Scientist: The target is an OmpR/PhoB-type domain-containing protein from Frankiaceae, possibly just one domain of it. Where does our nanobody sit?

Colleague: On several helices and their neighboring loops. The structures and binding effects we're discussing all come from computation, and none is an observation.

Scientist: The target sequence is: MHLDRASWEARADGRRLDLTYLEFEVLDFLVRSPGRVHSRAVLLRDVWGNQGEGGPVPGERSVDVLITRLRNKIGPGRRHEIETVRRVGYRYRPAEAAAQR

The starting nanobody is: EVQLVESGGGLVQAGGSLRLSCAASGSISSVLDVGWYRQAPGKQRVVVASILEGGILDYSNSVKGRFTISRDNAKNTVYLQMNSLKPEDTAVYYCWLLSSAGAEYWGQGTQVTVSS

Predicted complex (target, then binder):
């Protein structure tokens, strides 16, 4: 999984992903701390809230919807790298690390 | 229960415009998120534009600047204005709603075909 914030480009297995702005921001946030579990509230605060806009922040369900959209765009070969930790939140676990275990 | 009917699709030349409409059978004022997905032949259905709770607009990179999503709660309708259309935009377009109760509603889809 390769992200370049300067070009707003995300790639999985060499394939360019056509992400929305928020999908890119969530993916970037997760991959910067591999293995760390982030609650829905943290994701809302640190991703949606850090956009610099004064508007209201959506409810936690919007995180679940966006994670589902993101997994679909990443595709079946890598969707498991975005993990749901039941009752806690979401984390990124790269396939290279999973393969070594 | 909400039922969705898309309209406004069709055949258009590259560079042209279309406006998709999604009529809901009930009020959409309590709906949290609305969106448009598309499915090109042989590909999965993916979101291209959405209005999230709080009015946050979110577009895929491939359509940003060309497509505009909007909603009119008085008319219970969601729109997608598609400008500067490209052959790559050819797909079946689906309207999508997310209720406050977590229910998802989908339309049956409308075909958009962009010829070169």
């Amino acid at each position: 999984m390769h992200l370049d914030r300067a070009s707003w480009e995300a790639r999985a297995d060499g394939r360019r992903l056509d992400l929305t702005y928020l999908e890119f921001e969530v993916l970037d946030f997760l991959v910067r701390s591999p293995g760390r579990v982030h609650s829905r509230a943290v994701l809302l605060r640190d991703v949606w809230g850090n956009q610099g806009e004064g508007g209201p922040v959506p409810g936690e369900r919007s995180v679940d919807v966006l994670i589902t959209r993101l997994r679909n765009k990443i595709g079946p070969g890598r969707r498991h790298e975005i993990e749901t930790v039941r009752r806690v939140g979401y984390r990124y676990r790269p396939a290279e690390a999973a393969a070594q275990r | 229960e909400v039922q969705l009917v898309e309209s406004g699709g069709g055949l258009v030349q590259a560079g042209g415009s279309l406006r998709l409409s999604c009529a809901a059978s009930g009020s959409i004022s309590s709906v949290l998120d609305v969106g448009w997905y598309r499915q090109a032949p042989g590909k999965q259905r993916v979101v291209v534009a959405s209005i999230l709770e709080g009015g946050i607009l979110d577009y895929s990179n491939s359509v940003k600047g060309r497509f505009t999503i909007s909603r009119d709660n008085a008319k219970n309708t969601v729109y997608l204005q598609m400008n500067s259309l490209k052959p790559e935009d050819t797909a079946v377009y689906y309207c999508w709603l997310l209720s406050s109760a977590g229910a998802e509603y989908w339309g049956q889809g409308t075909q958009v075909t962009v010829s070169s």

Numbering runs sequentially along each chain, without an antibody scheme. What touches what?

Colleague: The binder's CDR2 meets target T20, Y21, L22 and P58, while CDR3 rests against target R61, V65 and R69. Framework residues reach target D18, L19, R69, N72 and K73.

Scientist: Is the candidate G54F/D58W, in CDR2, predicted to improve on the start or regress?

Colleague: It's a large predicted regression. Binder G54 only grazes target P56, but D58 hydrogen-bonds to target T20 and the backbone of Y21 and L22. With both replaced by aromatics, no reliable pose emerges, and we can't apportion the blame.

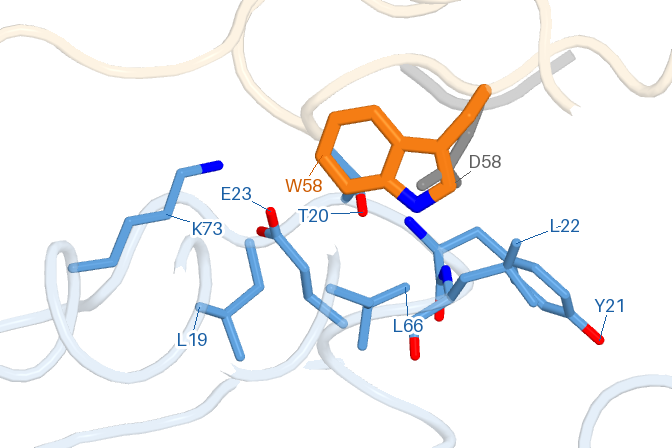
D58W overlaid on the earlier design's pose near target T20, Y21 and L22, with the old side chain gray, the new one orange and target residues blue. Here and below, any dashes link polar atoms that lie close in one sampled model; a bond that most other predictions lack is treated as absent in the text.

Scientist: With L98F in CDR3, would you expect a stronger or weaker binder?

Colleague: Neither; I'd expect comparable binding. Leucine packs against target R61 and V65, while phenylalanine keeps only V65. Binder R45 gains a backbone hydrogen bond to target N72, which may compensate.

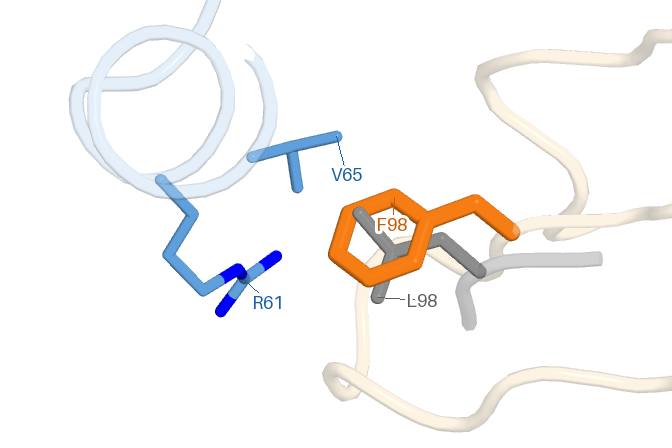
L98F beside target R61 and V65.

Scientist: Evaluate D58S: better, worse or equivalent?

Colleague: Far worse, by prediction, with no dependable pose. Serine is shorter and uncharged, so it probably can't reproduce aspartate's hydrogen bonds to target T20, Y21 and L22.

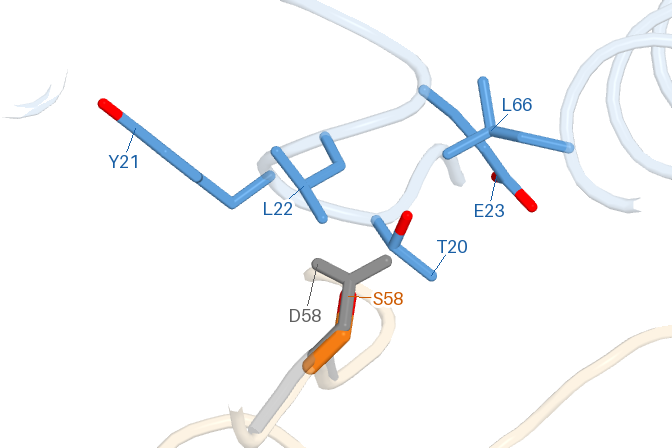
D58S overlaid on the earlier design's pose near target T20, Y21 and L22.

Scientist: Could S100G in CDR3 boost binding?

Colleague: No, predicted binding stays level. Serine merely brushes target R61, and glycine makes no lasting contact. Binder W96 also loses its packing against target R69, at no evident cost.

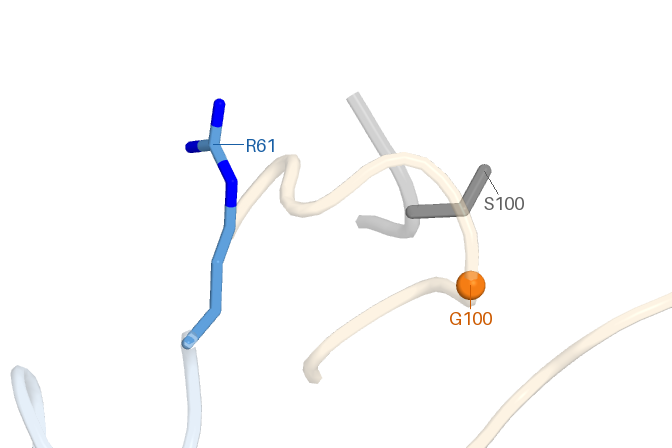
S100G near target R61.

Scientist: If D33E in CDR1 were built, would it beat the starting design?

Colleague: Most likely yes, the predictions say, so it becomes the current lead. Aspartate hardly reaches target S62, whereas glutamate, one carbon longer, forms a salt bridge with target R69. Binder L52 also gains packing against target P58. Together these apparently outweigh the lost hydrogen bonds from binder V47 to target K73 and binder S60 to target D18.

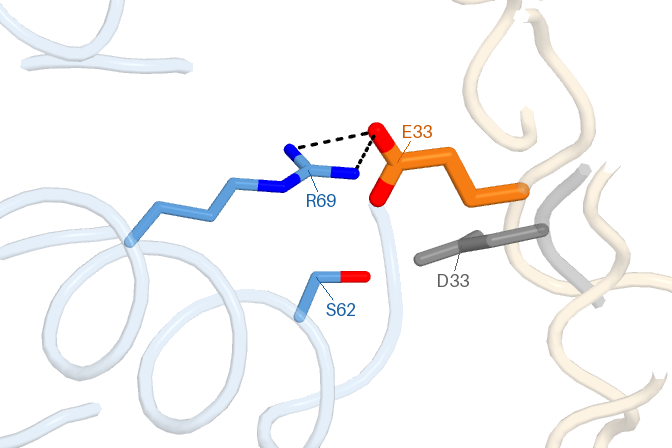
D33E with target S62 and R69.

Scientist: Is D58N an improvement or a regression over the current lead?

Colleague: A large predicted regression, without a trustworthy pose. Asparagine has nearly aspartate's shape but no charge. Target Y21 and L22 begin a helix, where exposed backbone NH groups welcome a carboxylate, so the charge probably matters.

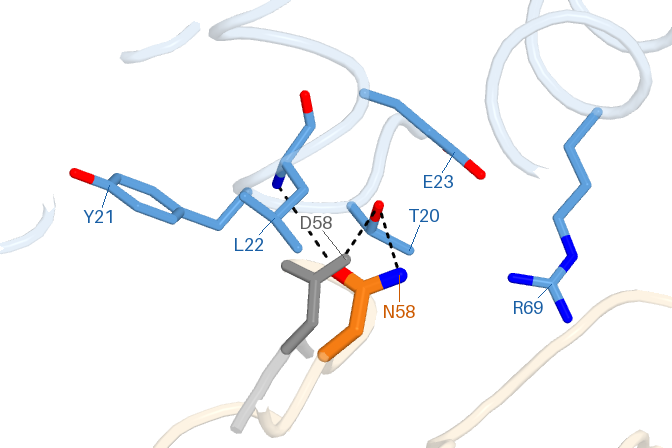
D58N near target T20, Y21 and L22.

Scientist: Would you call G102Y, in CDR3, stronger or weaker?

Colleague: Weaker, as modelled. Glycine scarcely touches target R61, and tyrosine packs against it. But R61 loses its salt bridge with binder E104 and its packing with binder L98, so the ring seems to displace better partners. Binder Q44's hydrogen bond to target N72 goes too.

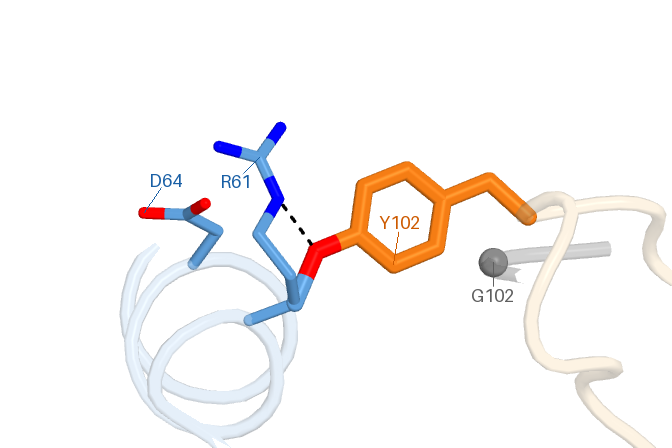
G102Y near target R61 and D64.

Scientist: How does S29A/I56F rate: better, worse or equivalent?

Colleague: A better binder by prediction, and now the current lead. Position 29, in CDR1, has no persistent contact either way. In CDR2, I56 lies against target W48 in the previous lead, while F56 spreads over target Y21, L22 and Q51, a largely hydrophobic surface that suits a ring. Binder G102 also gains a backbone hydrogen bond to target R61. The contacts point toward I56F, but neither mutation appears alone.

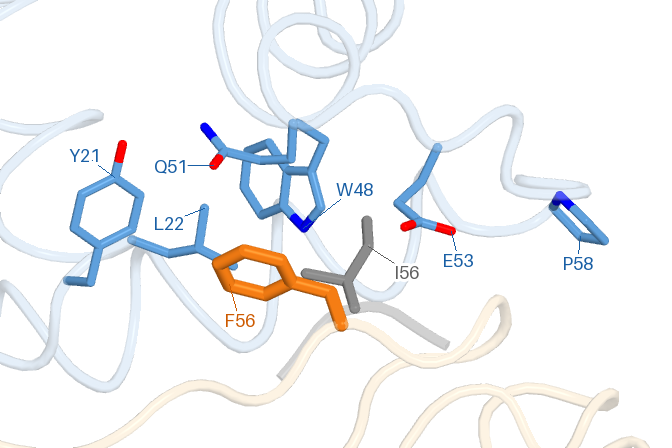
I56F among target Y21, L22, W48 and Q51.

Scientist: Could L52Y in CDR2 strengthen binding?

Colleague: Yes, it's predicted to, and it joins the current lead. Leucine packs against target L22 and W48. Tyrosine keeps both, extends to target P58 and S62, and hydrogen-bonds to R69. A ring with a polar tip appears to suit this hydrophobic hollow with its polar edge.

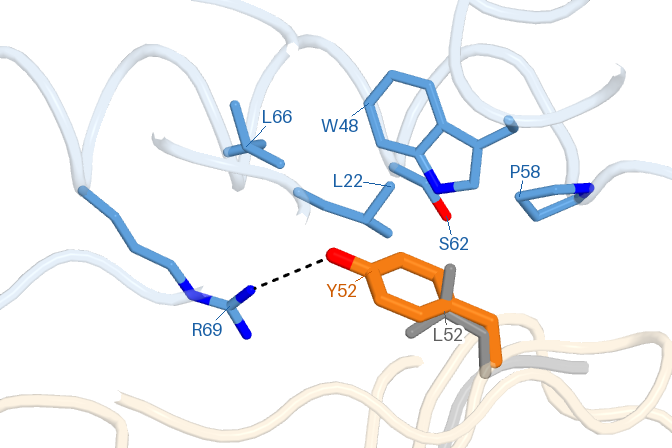
L52Y among target L22, W48, P58, S62 and R69.

Scientist: Would a candidate with G102N beat the current lead?

Colleague: Probably not; its computed binding falls short. Asparagine packs against target R61 but gives up glycine's backbone hydrogen bond to it. Since tyrosine also does worse here, the loop may need glycine's small size or flexibility.

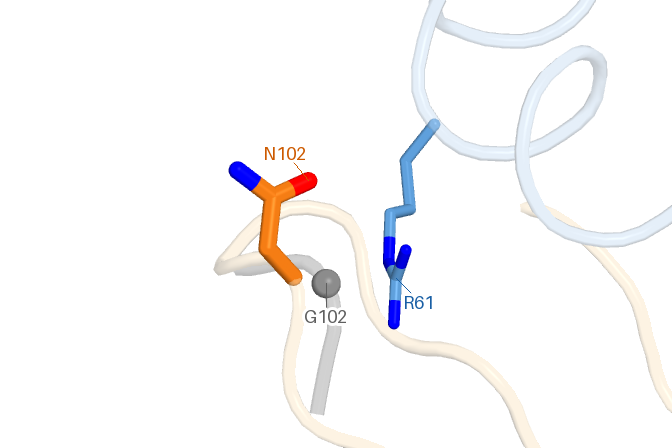
G102N beside target R61.

Scientist: And D58E, improvement or regression?

Colleague: A predicted regression. Glutamate retains the hydrogen bonds to target T20, Y21 and L22, but its extra length may shift CDR2. Binder Y59 loses its backbone pairing with target Y21, Y52 its hydrogen bond to target R69, and binder E53 its packing against target P58.

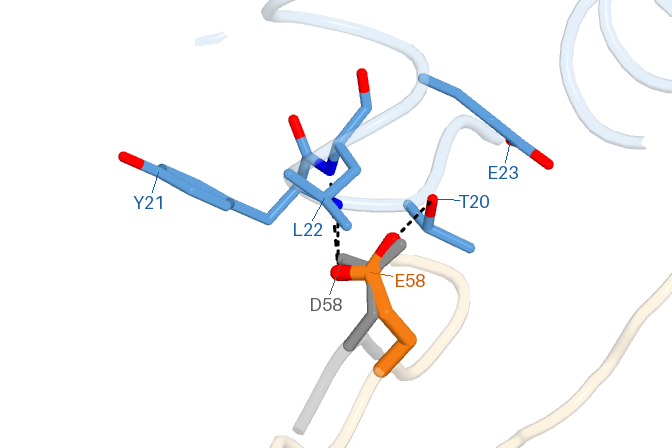
D58E with target T20, Y21 and L22.

Scientist: Would G54A make a stronger or weaker binder?

Colleague: Neither; the prediction is about the same. Alanine, like glycine, only skims target P56. The binder's Y52 bond to R69 and E53 contact with P58 disappear here too, so those losses alone probably don't explain the D58E result.

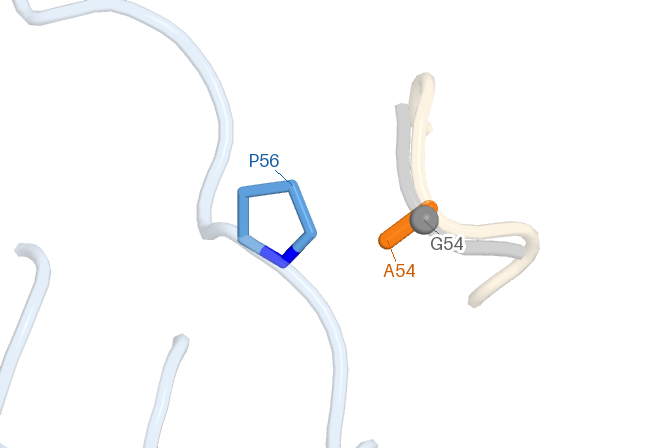
G54A near target P56.

Scientist: Evaluate L32F/Y59E, in CDR1 and CDR2.

Colleague: Equivalent in predicted binding. L32 rests on target G59, and phenylalanine adds P58. Position 59 pairs with target Y21 through its backbone, which glutamate does as well as tyrosine. Binder Y52 swaps its hydrogen bond from target R69 to W48 and touches P56, F56 reaches target G55, and binder E53 leaves P58. The gains and losses seem to cancel.

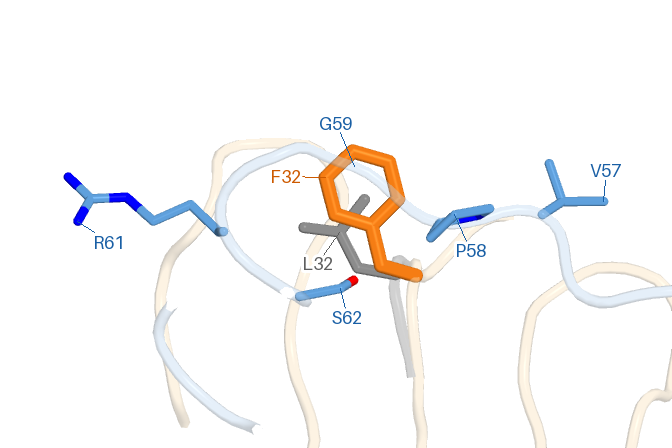
L32F beside target P58 and G59.

Scientist: Could Y52I/G102W boost binding?

Colleague: No, it's expected to reduce binding sharply. Isoleucine makes only glancing contact with target L22, W48 and S62, and loses P58 and R69. Tryptophan covers target R61, D64 and V65, but glycine's backbone bond goes, as do binder L98's and E104's contacts with R61 and binder L32's with target G59. Either mutation could be responsible, or both.

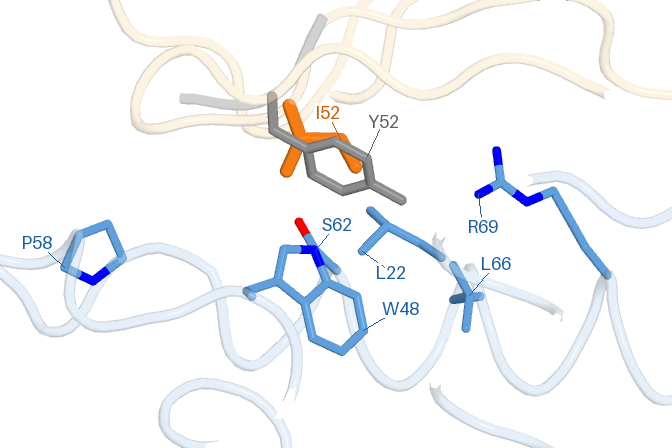
Y52I among target L22, W48, P58, S62 and R69.

Scientist: If L32I/D58E were built, would it beat the current lead?

Colleague: Probably not; they're modelled as even. Isoleucine touches target P58 instead of G59, and glutamate keeps aspartate's hydrogen bonds. Binder Y52 again turns from target R69 toward W48 and P56, F56 trades target Q51 for G55, and binder E53 leaves P58. Unlike with D58E alone, Y59's backbone pairing survives. L32I may help accommodate glutamate, though the contacts don't show how.

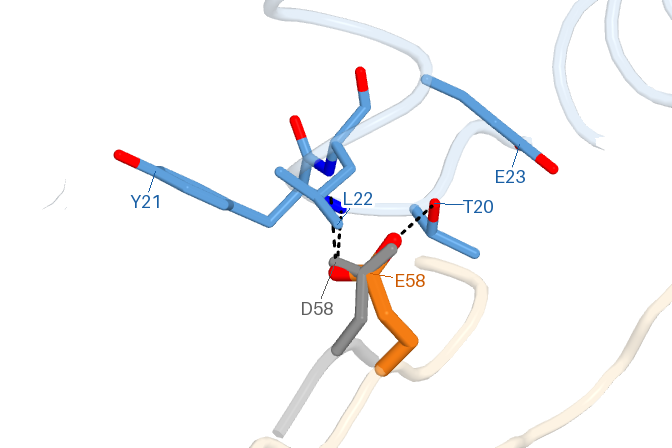
D58E next to target T20, Y21 and L22.

Scientist: Is D58N/Y59N an improvement or a regression?

Colleague: A large predicted regression. N58 keeps its hydrogen bonds to target T20 and L22 but loses the one to Y21, and binder Y52 loses its bond to R69. N59 preserves the backbone pairing with Y21. The missing charge is the likelier cause, since D58N alone also fares badly in an earlier lead.

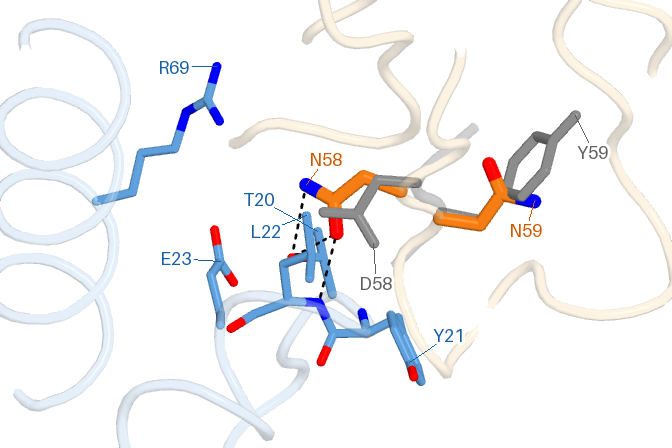
D58N/Y59N near target T20, Y21 and L22.

Scientist: Which design comes out best overall?

Colleague: The one carrying S29A/D33E/L52Y/I56F. It's predicted to bind far better than the start, with a confidently modelled interface.

Its sequence is: EVQLVESGGGLVQAGGSLRLSCAASGSIASVLEVGWYRQAPGKQRVVVASIYEGGFLDYSNSVKGRFTISRDNAKNTVYLQMNSLKPEDTAVYYCWLLSSAGAEYWGQGTQVTVSS

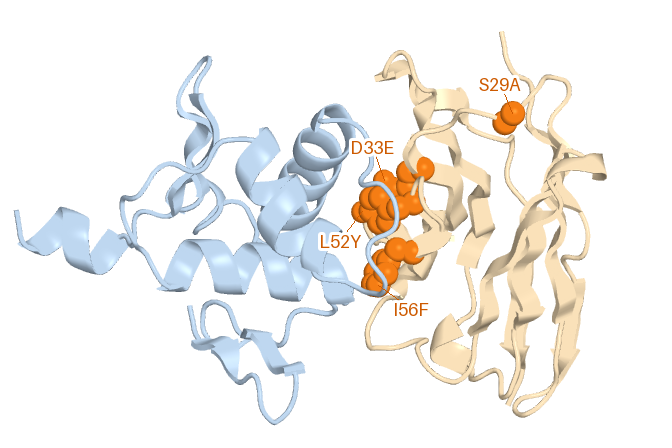
The final complex, with the target pale blue, the binder pale orange and side chains that differ from the start as orange spheres.

Scientist: So what does this target want from a binder?

Colleague: The predictions favor a carboxylate at binder position 58, preferably aspartate, facing the helix start at target T20, Y21 and L22. They favor glutamate at 33 to reach target R69, and tyrosine at 52 against target L22, W48 and P58. Phenylalanine at 56 appears to suit target Y21 and L22. Glycine at 102 seems to leave room for binder E104 to pair with target R61.

Around these, binder W96 and L98 cover target V65, Y37 hydrogen-bonds to target R69, and the backbone at 59, 61 and 62 engages target Y21, L19 and D18. The modest changes at binder 54, 98 and 100 are tolerated without predicted gain, as is L32F/Y59E. The predictions argue against removing the charge at 58, adding a side chain at 102 or, less certainly, giving up the ring at 52.